# Side-chain replacements in a minibinder against a Curtobacterium mRNA interferase

The target was the mRNA interferase of Curtobacterium sp. Leaf261, possibly a single domain of it. Its binding site combined a patch of β-strand surface with neighbouring loops.

Target sequence: MVIRRGDVHWARLTQTDGLVKRRPVLVVQADRFNRSRIGSVLVVPLTSNTAAGEYPGNVFVPSSVSGLARDSVVTTPEVRSLQRHEVDERIAELPLSLVRDVDRGLRLVLGL

Starting 63-residue minibinder: DKELEKILKEYENLLIRLKKQGKSKEAAIRAFKRTVDFFDPNEEQAKALYKLLDDFMKEHYGQ

Predicted starting complex, target first:
Amino acid sequence: MVIRRGDVHWARLTQTDGLVKRRPVLVVQADRFNRSRIGSVLVVPLTSNTAAGEYPGNVFVPSSVSGLARDSVVTTPEVRSLQRHEVDERIAELPLSLVRDVDRGLRLVLGL
Amino acid sequence: DKELEKILKEYENLLIRLKKQGKSKEAAIRAFKRTVDFFDPNEEQAKALYKLLDDFMKEHYGQ
């Protein structure tokens, strides 16, 4: 399976209650690391709570480009490191304009 | 109601897109179910969504 920055994948995420749920995630790890032997992938989960789009740094994603049935939001503060085997099939490739919005949001929330 | 009609249309559009992308019946069902789980509709909405899925599969995949 090919993992590229800006792609949306299903992924298995451990919740705070210890349950594992499958959620859509955006790959934010740079491609030179994605092509390397590193066993981990940096991702940001999407949320179905579209009100989260009002939070600074979050990015609204229309269903037309996410590969999902409904609108969603990239939650930029919730950066996660997953093992490669926890990343399942690709759902979509986001348009570059949205990836740039995510880049700006990540810089904001990380203080970069 | 209007919210139910909207949700049914949104998921029908998903099924249409998956079929147009050449997804198998099994892959489309899997993607549909994962999407339902992620958006977490109420019981009435979920019941209607699974009826939509069943009807779509019969009409477009011969089941």

The target's strands contributed Trp10, Arg22, Arg23, Pro24, Leu46 and Thr47, while its loop residues included Ser48, Leu68, Ala69, Arg70 and Glu89. The binder's first helix lay along Leu68 to Arg70, and its second spanned that loop and the strands. All structures and binding effects described here were computed, and would need to be confirmed by experiment. The starting design served as the initial running best.

## Design 1: aspartate in place of Arg34, valine in place of Phe38

With these replacements, binding was predicted to weaken greatly. No reliable complex emerged. Arg34 had paired with target Glu89, and Phe38 had nestled among target Trp10, Pro24, Leu46, Thr47, Ser48 and Leu68. Charge reversal, lost aromatic bulk or both could have been responsible.

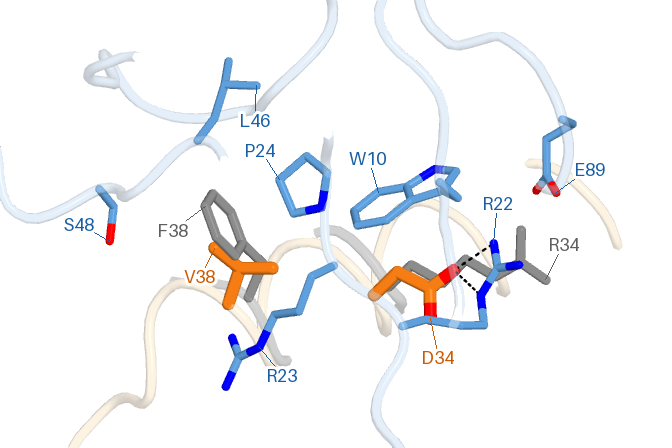
Aspartate in place of Arg34 and valine in place of Phe38 (old side chains gray, new orange), near target Trp10, Arg22, Pro24 and Glu89 (blue). Only one of the repeated predictions is pictured each time, with dashes for its possible hydrogen bonds; the text goes by what most predictions agree on, which may be fewer bonds.

## Design 2: glutamine in place of Glu3, phenylalanine in place of Glu10

With this pair applied, modelled binding was sharply reduced. The binder could not be placed with confidence. Both glutamates had formed salt bridges from the first helix to target Arg70, which may have been left without an adequate polar partner.

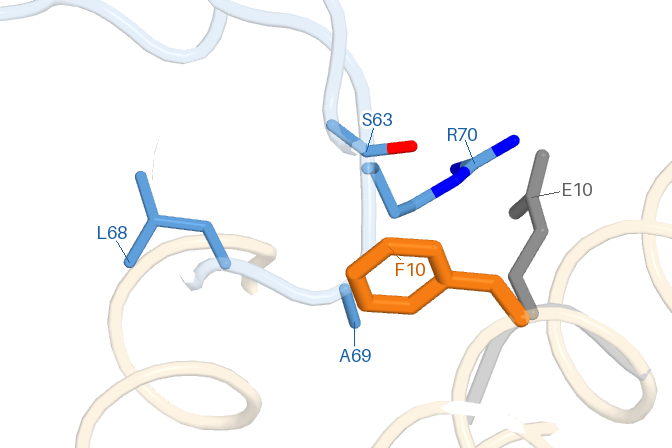
Phenylalanine in place of Glu10, superimposed on the earlier pose, near target Leu68, Ala69 and Arg70.

## Design 3: leucine in place of Phe39

The Leu39 mutant was expected to bind less avidly than the running best. From the second helix, Phe39 had touched target Ser48, Leu68 and Arg70, whereas leucine reached only Arg70. Neighbouring Phe38 gained target Arg23 but lost Leu46 and Ser48, suggesting that one ring helped to position the other.

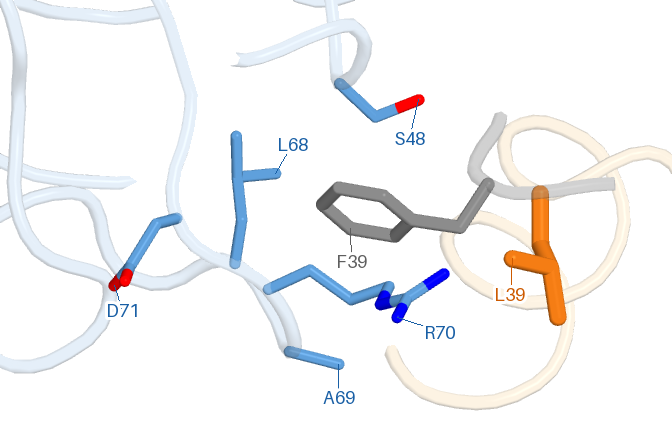
Leucine in place of Phe39, beside target Ser48, Leu68 and Arg70.

## Design 4: isoleucine in place of Leu14

With isoleucine here, the modelled complex seemed much more loosely bound. This first-helix residue kept its contact with target Ala69 and added Leu68. However, binder Arg17 lost its hydrogen bond to the Leu68 backbone, and binder Glu10 and Tyr11 no longer rested against target Arg70. Branching close to the backbone may have altered how the helix sat on the loop.

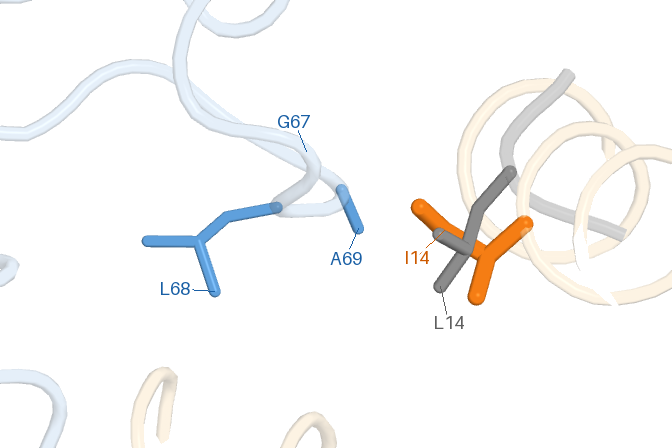
Isoleucine in place of Leu14, with target Gly67, Leu68 and Ala69.

## Design 5: arginine in place of Glu10, glutamate in place of Arg34

With both charges reversed, predicted binding fell steeply. The model offered no dependable arrangement of the partners. In the earlier geometry, binder Arg10 would have faced target Arg70, and binder Glu34 would have faced target Glu89, plausibly turning two attractions into repulsions.

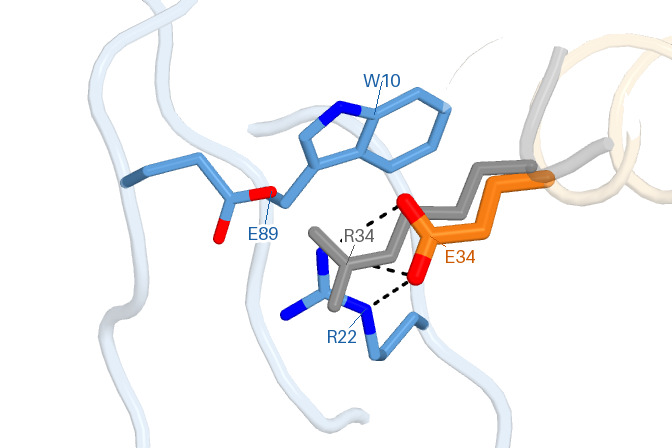
Glutamate in place of Arg34, near target Trp10, Arg22 and Glu89.

## Design 6: valine in place of Ala31, leucine in place of Phe38

With these second-helix replacements applied, computed binding was greatly reduced. Ala31 had only grazed target Trp10, and valine merely brushed target Gly67. Leu38 met target Trp10, Arg23 and Pro24 but lacked the ring's contacts with Leu46, Thr47, Ser48 and Leu68. That smaller footprint was a plausible cause, although the replacements were not separated.

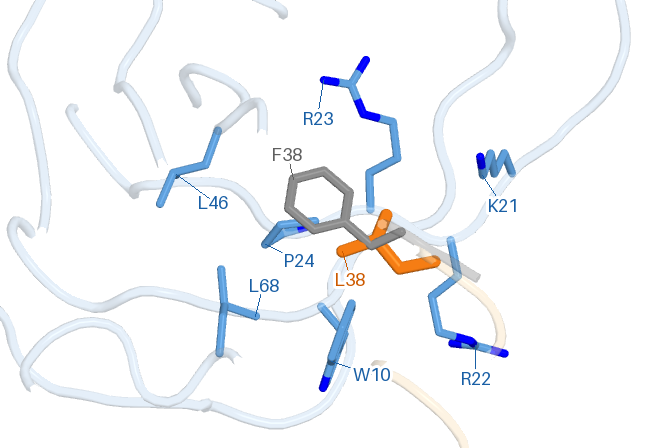
Leucine in place of Phe38, with target Trp10, Arg23, Pro24 and Leu46.

## Design 7: leucine in place of both Ala31 and Phe38

The double leucine mutant was expected to bind far less avidly than the running best. Leu31 was long enough to lie against target Trp10, and binder Arg17 gained a hydrogen bond to the backbone of target Ser63. These gains apparently could not offset the losses: Leu38 again missed target Leu46 to Ser48, and binder Ile7 and Tyr11 parted from target Arg70.

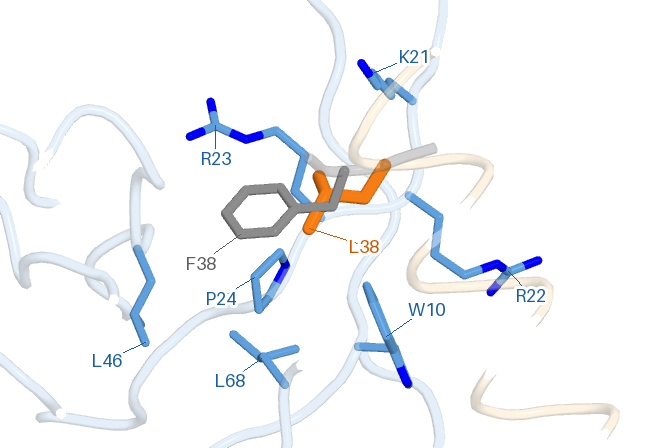
Leucine in place of Phe38, near target Trp10, Pro24, Leu46 and Leu68.

## Design 8: glutamine in place of Glu3, tyrosine in place of Phe38

With these replacements, the predicted complex seemed far looser. Gln3 made no lasting contact where glutamate had paired with target Arg70. Tyr38 hydrogen-bonded to the backbone of target Leu46, but its packing was confined to Trp10, Arg23 and Pro24. Accommodating the hydroxyl may have displaced the ring, though the missing salt bridge could also have mattered.

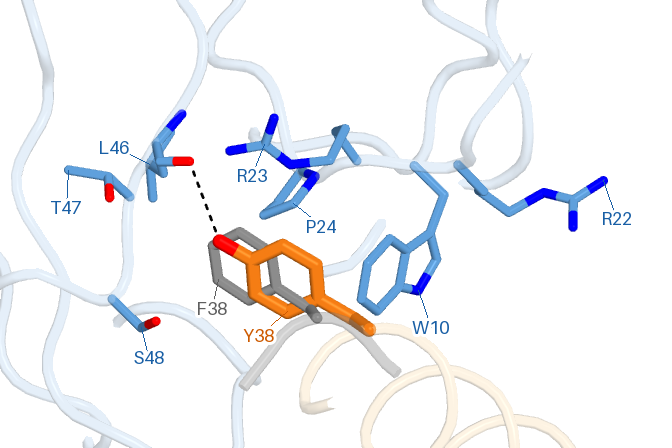
Tyrosine in place of Phe38, among target Trp10, Arg23, Pro24 and Leu46.

## Design 9: glutamine in place of Glu10

With glutamine here, binding was predicted to improve. The side chain still lay against target Arg70, exchanging a salt bridge for a hydrogen bond, and binder Lys6 no longer sat close to that like charge. Binder Asp37 gained a salt bridge with target Arg23. Binder Phe38 traded target Trp10 for Arg23 and gained a backbone hydrogen bond with target Ser48. A neutral amide of similar size apparently satisfied Arg70 while letting the second helix settle differently. This design became the running best, carrying Gln10 forward.

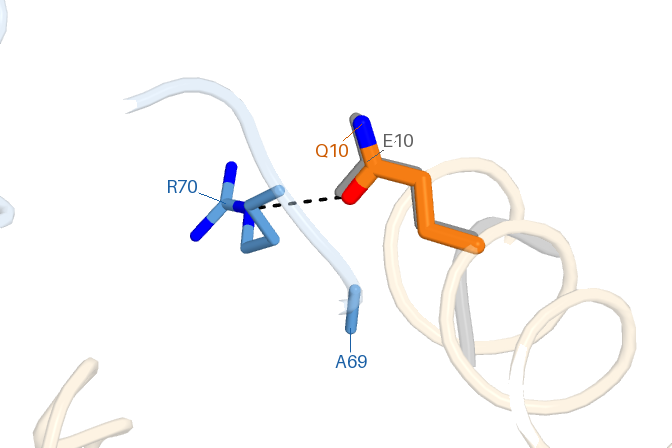
Glutamine in place of Glu10, beside target Ala69 and Arg70.

## Design 10: methionine in place of Phe39

With methionine introduced, modelled binding was strongly reduced. Like leucine, it retained target Arg70 but lost Ser48 and Leu68, while binder Thr35 shifted from target Ala69 to Trp10. A flexible chain was presumably a poor substitute for a flat ring spanning two loops.

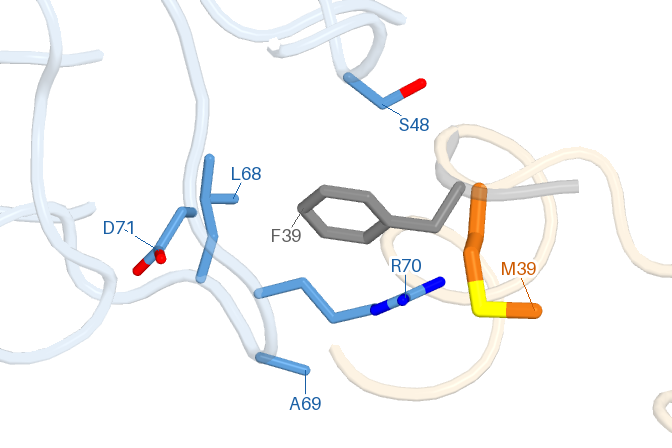
Methionine in place of Phe39, with target Ser48, Leu68 and Arg70.

## Design 11: glutamate in place of Gln10, leucine in place of Phe38

This mutant was expected to bind much less avidly than the running best. Glutamate restored the salt bridge with target Arg70, but binder Lys6 again approached that positive charge. Leu38 kept target Arg23 and Pro24 and gained Trp10, while losing Leu46, Thr47, Ser48 and Leu68. Both replacements probably contributed.

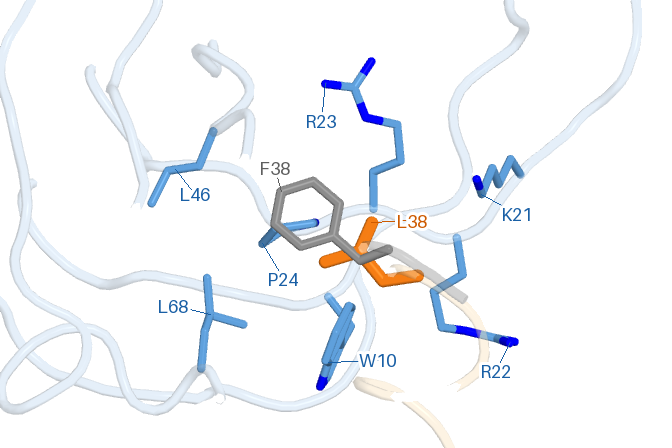
Leucine in place of Phe38, beside target Trp10, Arg23, Pro24 and Leu46.

## Design 12: phenylalanine in place of Tyr11, threonine in place of Arg17

With this first-helix pair, the modelled complex seemed about as tightly bound as the running best. Phe11 preserved the tyrosine's contacts with target Ala69 and Arg70, whereas the short Thr17 lost the hydrogen bond to the backbone of target Leu68. Unless the effects cancelled, both the tyrosine hydroxyl and that bond were dispensable. Neither replacement was retained.

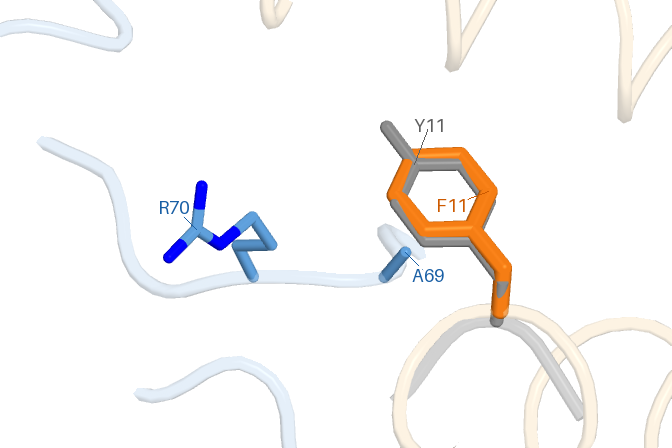
Phenylalanine in place of Tyr11, with target Ala69 and Arg70.

## Design 13: methionine in place of Gln10, histidine in place of Arg17

With these replacements, binding was predicted to weaken severely. No trustworthy binding orientation was found. Methionine lacked the amide that had hydrogen-bonded to target Arg70, and histidine lacked arginine's reach toward target Leu68. The apparent tolerance of threonine at binder position 17 pointed toward methionine as the cause, without clearing histidine.

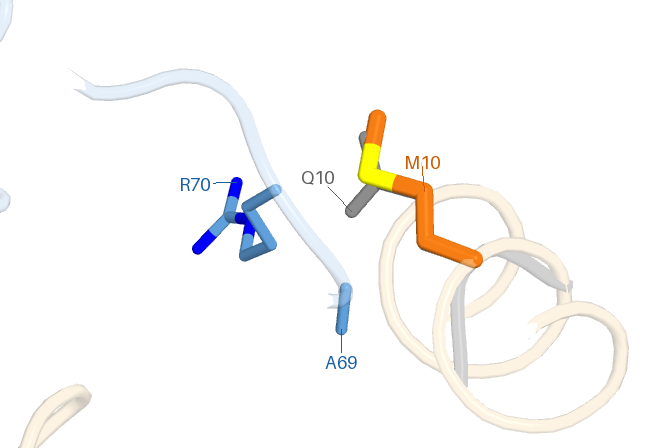
Methionine in place of Gln10, superimposed on the earlier pose, near target Ala69 and Arg70.

## Design 14: serine in place of Phe39

With serine introduced, computed binding was reduced. The small side chain only skimmed target Ser48 and Arg70 and lost Leu68. Binder Thr35 picked up Leu68, and binder Phe38 reached target Ser72, perhaps in partial compensation. The contacts did not firmly explain why serine cost less than methionine.

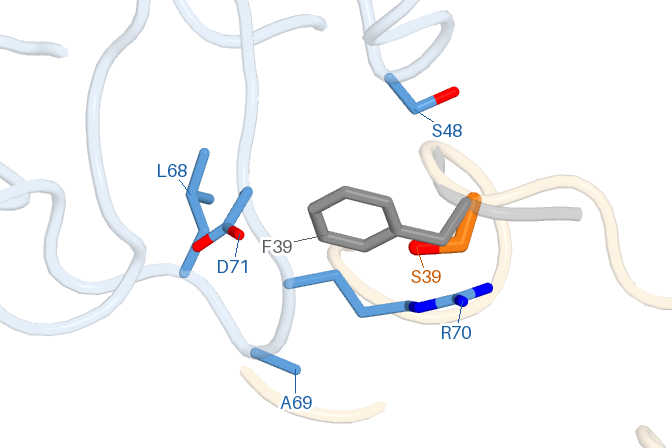
Serine in place of Phe39, near target Ser48, Leu68 and Arg70.

## Design 15: glutamate in place of Gln10, serine in place of Phe39

This double mutant was expected to bind less avidly than the running best. Glu10 paired with target Arg70 again, with binder Lys6 back near that arginine, and Ser39 scarcely reached target Ser48 and Arg70. The restored salt bridge evidently did not make up for the missing ring.

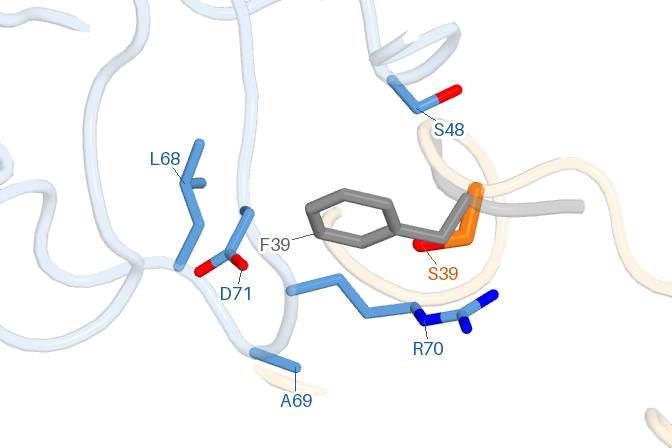
Serine in place of Phe39, with target Ser48, Leu68, Ala69 and Arg70.

## Design 16: asparagine in place of both Leu14 and Thr35

With the two asparagines, the modelled complex seemed more tightly bound. Asn14 maintained leucine's contact with target Ala69. On the second helix, Asn35 also kept Ala69, added target Trp10 and hydrogen-bonded to the Ala69 backbone. Binder Phe39 gained Ala69, while Phe38 regained target Trp10 but lost Leu68 and the hydrogen bond with Ser48. An amide satisfying the loop backbone was a plausible explanation, although neither replacement was tested alone. Both were kept.

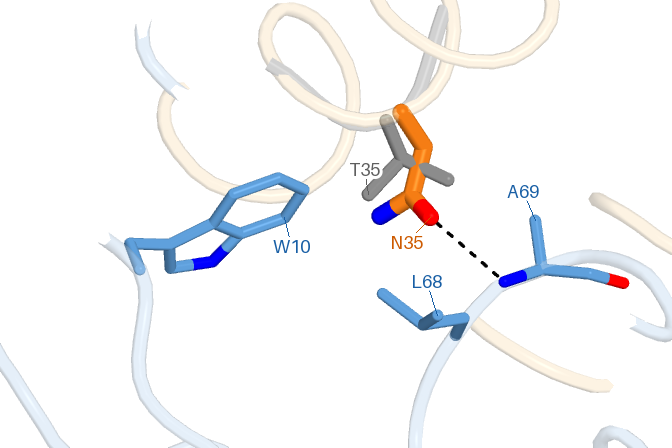
Asparagine in place of Thr35, beside target Trp10, Leu68 and Ala69.

## The best design

Design 16 was the best overall and was predicted to bind far better than the starting design. It carried glutamine in place of Glu10 and asparagine in place of both Leu14 and Thr35.

Final sequence: DKELEKILKQYENNLIRLKKQGKSKEAAIRAFKRNVDFFDPNEEQAKALYKLLDDFMKEHYGQ

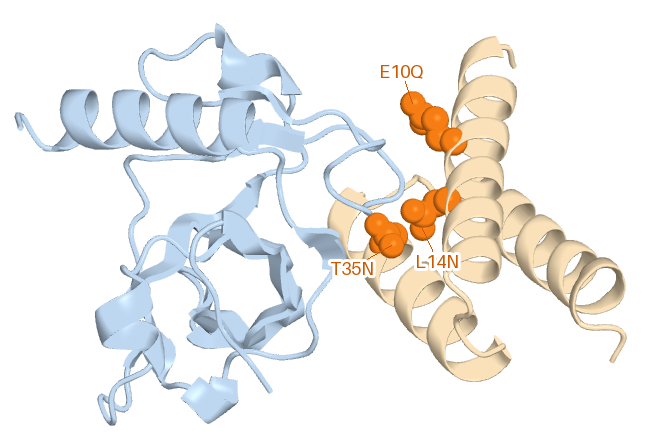
The whole final complex, with the target pale blue, the binder pale orange and the side chains that differed from the start as orange spheres.

## What the target wanted from a binder

The predictions favored phenylalanine at binder positions 38 and 39. Phe38 covered the target's strand patch, and every design replacing it fared far worse, although each carried a second replacement. Phe39 spanned the target loops bearing Ser48 and Arg70, and leucine, methionine and serine were each disfavored there.

Around target Ala69 and Arg70, the predictions favored close packing combined with neutral amides: glutamine at binder position 10, and asparagines at 14 and 35 as a pair. Binder Ile7 and an aromatic ring at position 11 supplied further packing. Salt bridges bordered this core, linking binder Glu3 to target Arg70, binder Asp37 to target Arg23, and binder Arg30 and Arg34 to target Glu89.

The predictions argued against β-branched isoleucine at binder position 14. On the weaker evidence of paired replacements, they also disfavored hydrophobic or positive side chains at position 10 and acidic ones at position 34.